Engineer: How does a nanobody grip a surface where hydrophobic helix side chains lie among lysines and a glutamate, beside an asparagine-rich loop? The target is an HTH arsR-type domain-containing protein.

Target sequence: MSIMQIASALSSETRLKLIRIISNNQLSAVEAFKIYNKTYNEKKHRETIYRELEILVKSNILNKSYLKNKKKIVYELVSEKIIFDLLKNQIEFKKR

Starting nanobody: EVQLVESGGGLVQAGGSLRLSCVASGITISGNVLAWYRQPPGNERDWVATINDGGASYADSVKGRFTVSRDNAKNTLYLQMNSLEPEDTATYYCWDVDADIWGQGTLVTVSS

Analyst: It has to cover the greasy parts while satisfying the polar groups around them. Every structure and outcome here is a computed prediction, with no laboratory measurement behind it. Numbering runs sequentially along each chain, without an antibody scheme. Substitutions are always in the binder, and each trial is compared with the parent sequence, the best design so far.

Engineer: Take V33K+D98Q. V33 in CDR1 rests on the target's L27 and E31, and D98 in CDR3 sits against that same glutamate. What happens to binding?

Analyst: Predicted binding falls sharply, and no reliable complex emerges. Lysine may be too long for this spot despite its complementary charge, though either substitution could be responsible.

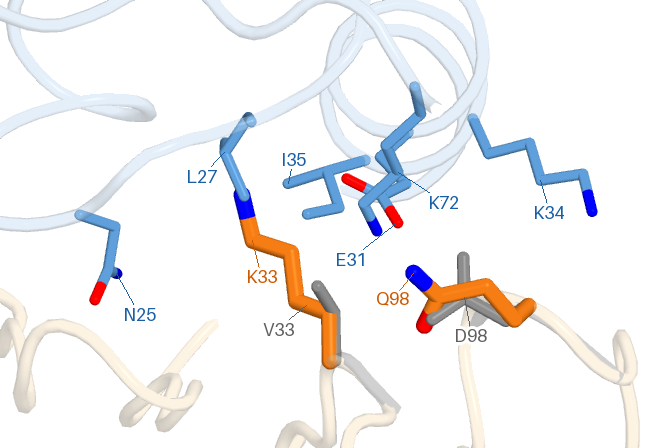
V33K+D98Q overlaid on the parent's pose near target L27 and E31, with old side chains gray, new ones orange and target residues blue. Each close-up shows one of several predicted models, with close polar atoms joined by dashes; the text counts only contacts that most of the models share.

Engineer: How does A56Y+W95D change affinity? A56 in CDR2 grazes the target's N24 and N25, while W95 in CDR3 lies across its K34, I35 and K38.

Analyst: Predicted affinity is about unchanged, so the parent stays. D95 forms a salt bridge with target K38, and Y56 a backbone hydrogen bond with target N24. These may offset the lost tryptophan packing.

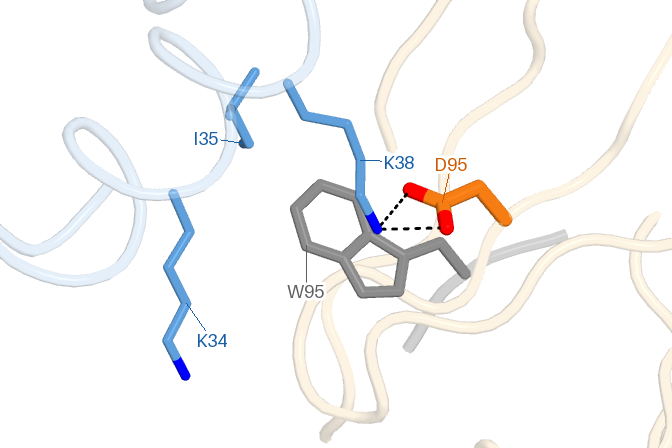
W95D beside target K34, I35 and K38.

Engineer: Say whether V33T+D53E raises binding. V33 covers target L27 and E31, and D53 in CDR2 forms a salt bridge with target K70.

Analyst: It does, by a large predicted margin, and both substitutions are kept. T33 hydrogen-bonds to target E31 while still packing against it, whereas E53 only brushes target K70. Adding a hydroxyl to a valine-sized side chain plausibly suits the glutamate, but CDR2 contacts also rearrange, so the credit is unresolved.

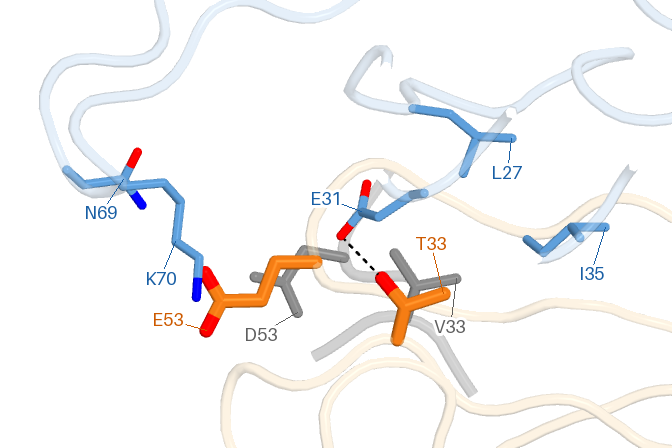
V33T+D53E with target L27, E31 and K70.

Engineer: Does G31A+S57A disrupt association? The backbone of G31 in CDR1 hydrogen-bonds to target K70. S57 in CDR2 now bonds to the target's I21 backbone and touches its S23.

Analyst: No, modelled association improves, and this becomes the parent sequence. A31 retains the backbone bond, A57 makes only light contact, and E53 settles against target K70. Losing serine's bond evidently is affordable, perhaps because CDR2 seats better.

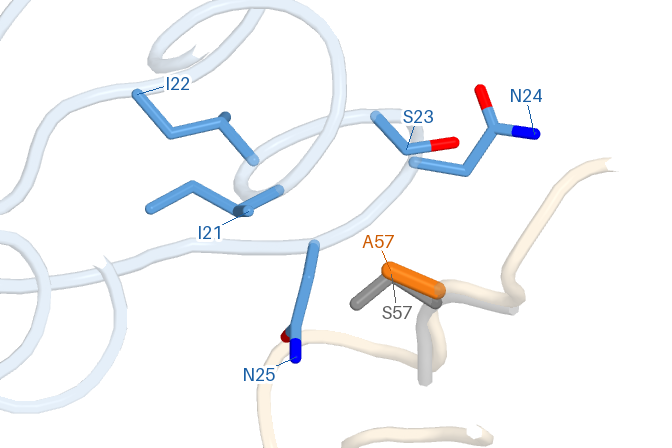
S57A beside the target stretch from I21 to N25.

Engineer: Does A57R+W95L gain or lose affinity? A57 skims target I21, I22, S23 and N25, and W95 covers target K34, I35 and K38.

Analyst: It is predicted to lose heavily, with no credible docking. Arginine may crowd the target loop, and leucine offers neither tryptophan's broad face nor aspartate's charge.

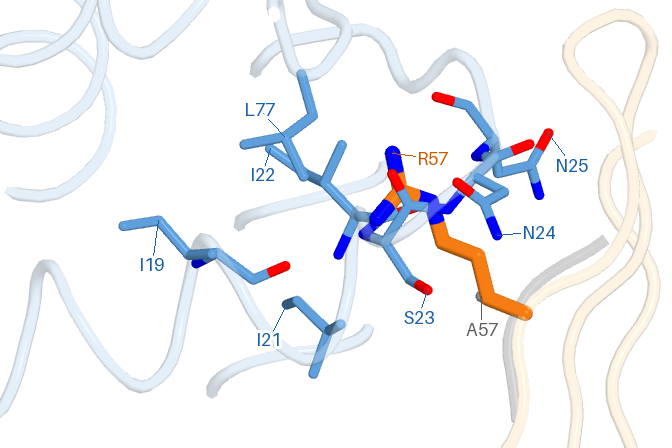
A57R overlaid on the parent's pose near target I21 through N25.

Engineer: Consider T50D+A56G in CDR2. T50 lightly touches target N25, L27 and I35, and A56 grazes target N24 and N25. What happens?

Analyst: Computed binding drops steeply and the placement becomes uncertain. A carboxylate beside hydrophobic residues is probably costly to shield from water, and glycine may loosen the loop.

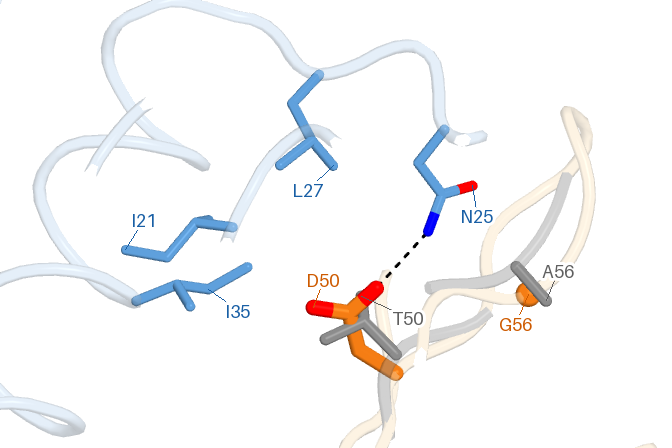
T50D+A56G with target I21, N25, L27 and I35.

Engineer: How does T33V+A57W change affinity? T33 hydrogen-bonds to target E31, and A57 skims the target's loop around S23.

Analyst: It probably lowers it greatly, leaving no dependable pose. Valine cannot make threonine's bond, but the starting design docks with valine there, so tryptophan's bulk is also suspect.

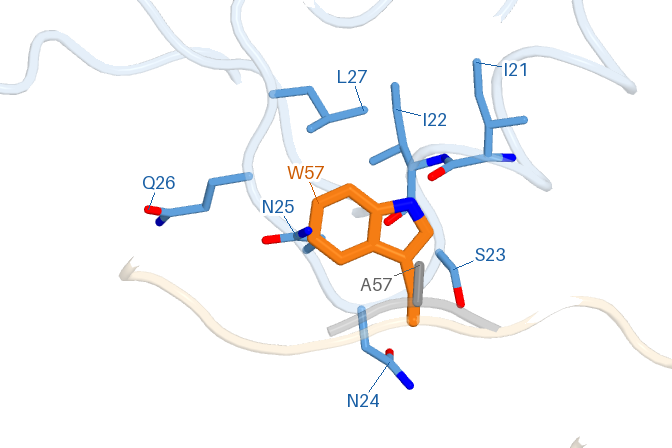
A57W overlaid on the parent's pose near target I21 through L27.

Engineer: Say whether I51V+A57V raises binding. I51 in CDR2 just reaches target N25, and A57 lies lightly alongside target S23.

Analyst: It doesn't; predicted binding is much lower. V57 presses on target S23, N24 and N25, but the binder's W47, E53 and G55 lose contacts with target I21, K70 and N25, respectively. Extra bulk at 57 may lever the binder away, although V51 could also reshape CDR2.

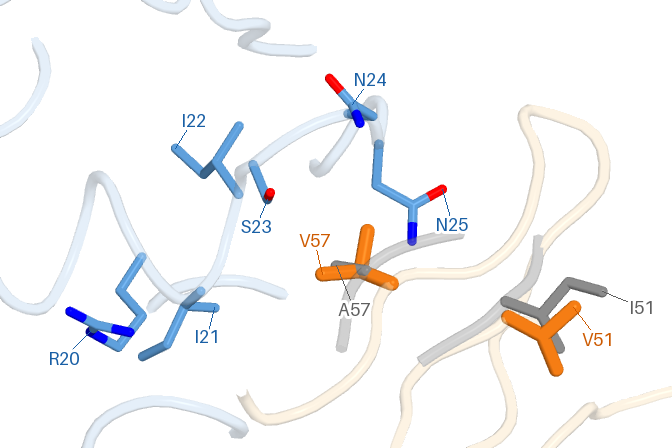
I51V+A57V with target R20 through N25.

Engineer: Does T33R+N52S disrupt association? T33 bonds to target E31, and N52 in CDR2 bonds to the target's N25 and Q26 backbone.

Analyst: Yes, severely in the prediction, which finds no convincing arrangement. Arginine, like lysine earlier, may not fit at 33, and serine may be too short to replace asparagine's bonds.

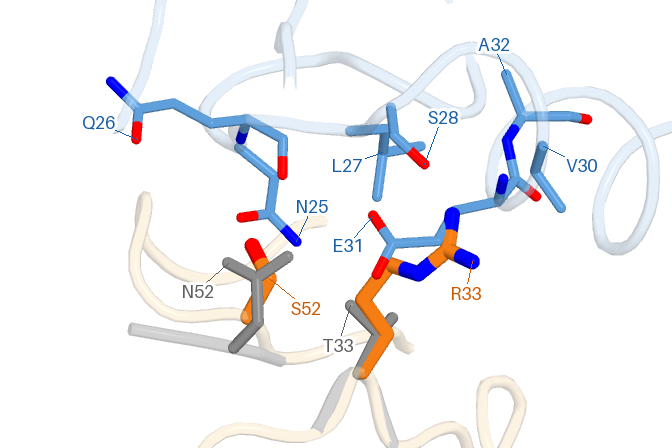
T33R+N52S overlaid on the parent's pose near target N25, Q26 and E31.

Engineer: Does A57S+D98Y gain or lose affinity? A57 barely meets target I21 and S23, and D98 sits near the like charge of target E31.

Analyst: It loses predicted affinity. S57 regains its bond to the target's I21 backbone, and Y98 bonds to target E31. However, the backbone bonds from A31 to target K70 and V97 to target K34 disappear, suggesting that the new contacts shift the binder.

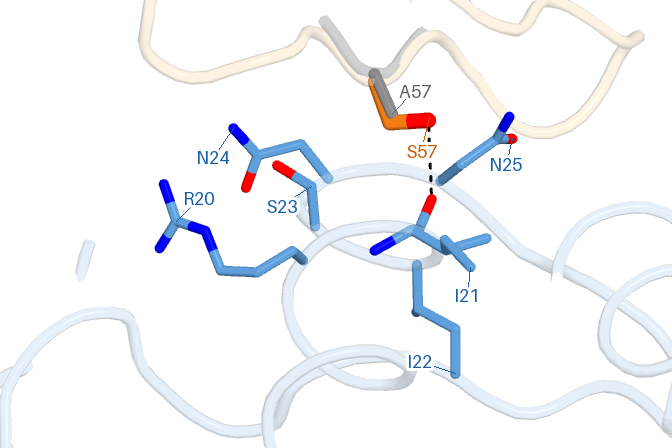
A57S beside target I21, S23 and their neighbors.

Engineer: Now A31W+W95E. A31's backbone bonds to target K70, and W95 spans target K34, I35 and K38. What happens?

Analyst: Expected binding decreases greatly, without a trustworthy pose. An acid at 95 is tolerated in the earlier aspartate variant, so tryptophan at 31 may be the obstacle, though glutamate's extra length could matter.

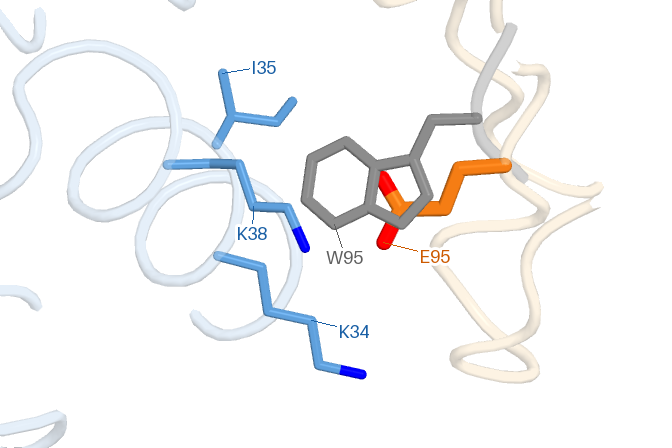
W95E with target K34, I35 and K38.

Engineer: How does T50V+D98Q change affinity? T50 brushes target N25, L27 and I35, and D98 faces target E31.

Analyst: It probably lowers it a great deal. Q98 hydrogen-bonds to target E31 and V50 remains in light contact, while A31 loses its bond to target K70. These contacts don't explain so large a drop.

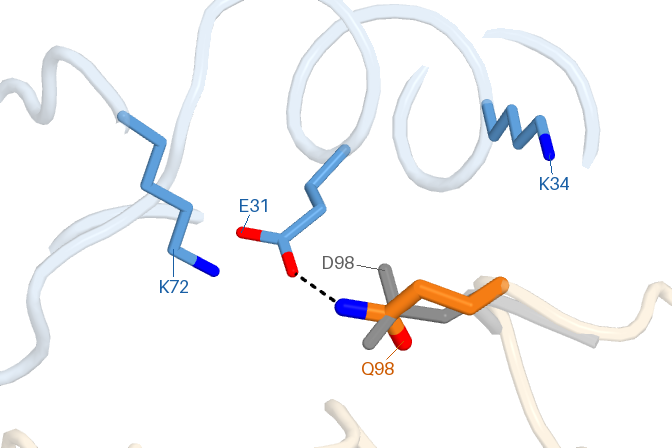
D98Q near target E31, K34 and K72.

Engineer: Say whether T50D+I51L raises binding. Both original residues graze target N25, and T50 also nears target L27 and I35.

Analyst: It doesn't; computed binding is far poorer, with no settled pose. Both D50 variants fare this way, consistent with a misplaced charge, though neither isolates it.

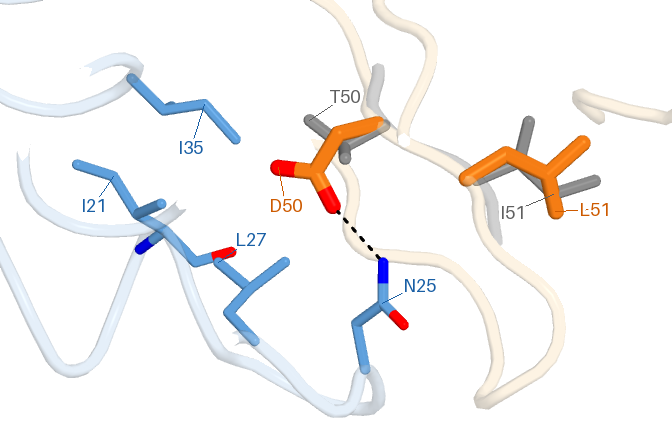
T50D+I51L with target I21, N25, L27 and I35.

Engineer: Does A56T+V97Q disrupt association? A56 skims target N24 and N25. V97 in CDR3 nestles against target K34 and I35, its backbone bonding to that lysine.

Analyst: Yes, modelled association suffers badly and no clear docking remains. Position 56 can hold even tyrosine, so I suspect the longer, polar glutamine against target I35.

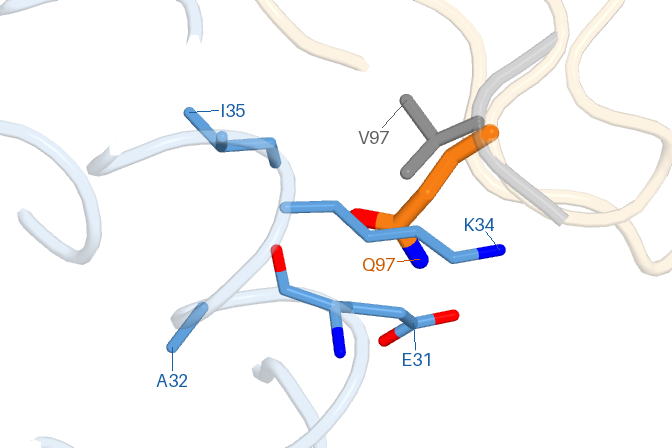
V97Q overlaid on the parent's pose near target E31, K34 and I35.

Engineer: Does A56S+D98N gain or lose affinity? A56 lies loosely by target N24 and N25, and D98 is close to target E31.

Analyst: It gains predicted affinity, and both substitutions join the parent sequence. S56 makes a backbone-to-backbone bond with target N24, and N98 hydrogen-bonds to target E31. Asparagine likely relieves repulsion while keeping aspartate's size. Glutamine and tyrosine bond there too in poorer variants, so that bond alone is insufficient.

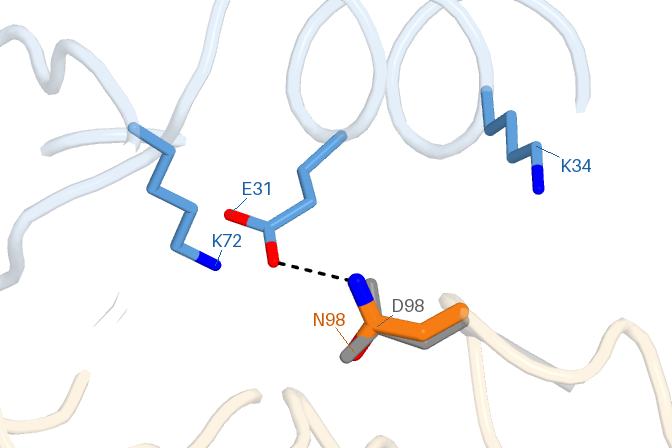
D98N near target E31, K34 and K72.

Engineer: Take G54T+G55Q in CDR2. G54 grazes target N24 through Q26, and G55's backbone bonds to target N25. What happens?

Analyst: Predicted binding decreases sharply, and the pose is indeterminate. This turn may need backbone angles that glycine adopts most easily.

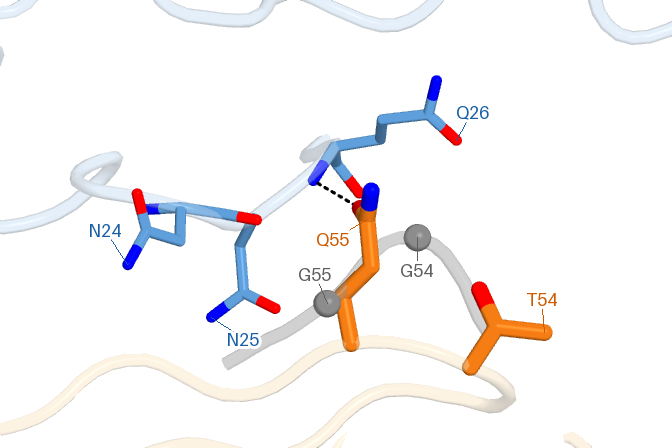
G54T+G55Q beside target N24, N25 and Q26.

Engineer: How does G55Q+V97W change affinity? G55 bonds to target N25, and V97 fits against target E31, K34 and I35.

Analyst: It probably lowers it greatly, with no reliable complex. Glutamine may strain the turn, or tryptophan may overfill valine's place on the helix.

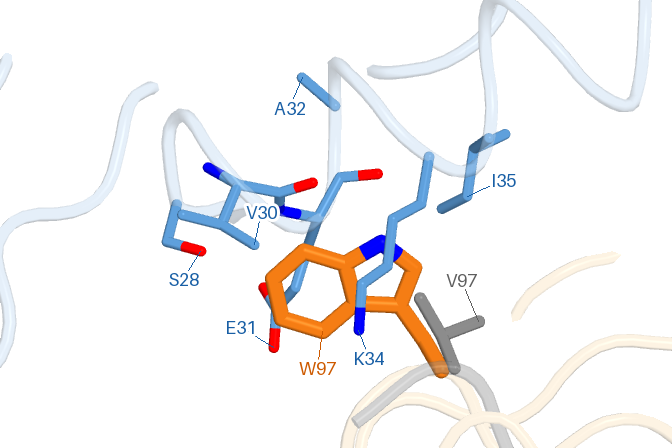
V97W overlaid on the parent's pose near target E31, K34 and I35.

Engineer: Which design is best overall?

Analyst: The one carrying G31A+V33T+D53E+A56S+S57A+D98N. Its predicted binding is far better than the starting design's, and its interface is confidently modelled.

Final sequence: EVQLVESGGGLVQAGGSLRLSCVASGITISANTLAWYRQPPGNERDWVATINEGGSAYADSVKGRFTVSRDNAKNTLYLQMNSLEPEDTATYYCWDVNADIWGQGTLVTVSS

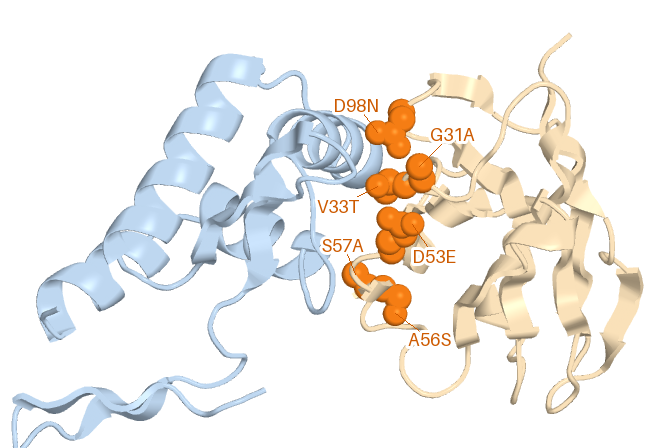
The whole final complex, with the target pale blue, the binder pale orange and side chains that differ from the start as orange spheres.

Engineer: What does this target want from a binder?

Analyst: The predictions favor compact, neutral hydrogen-bonding partners for target E31, namely T33 and N98. Along that helix, they favor V97 and W95 against target K34 and I35, with framework aromatics Y37, W47 and W102 covering target I21, K38 and T39.

At the target's N24 to Q26 loop, they favor N52's amide and backbone bonds from G55 and S56, with a small A57 alongside. Target K70 is held by A31's backbone and, in the final model, a salt bridge from E53.

They disfavor variants with long cations at 33, an acid at 50, larger side chains at 57 or 97, or replacements for the CDR2 glycines. Because substitutions come in pairs, these individual preferences remain inferences.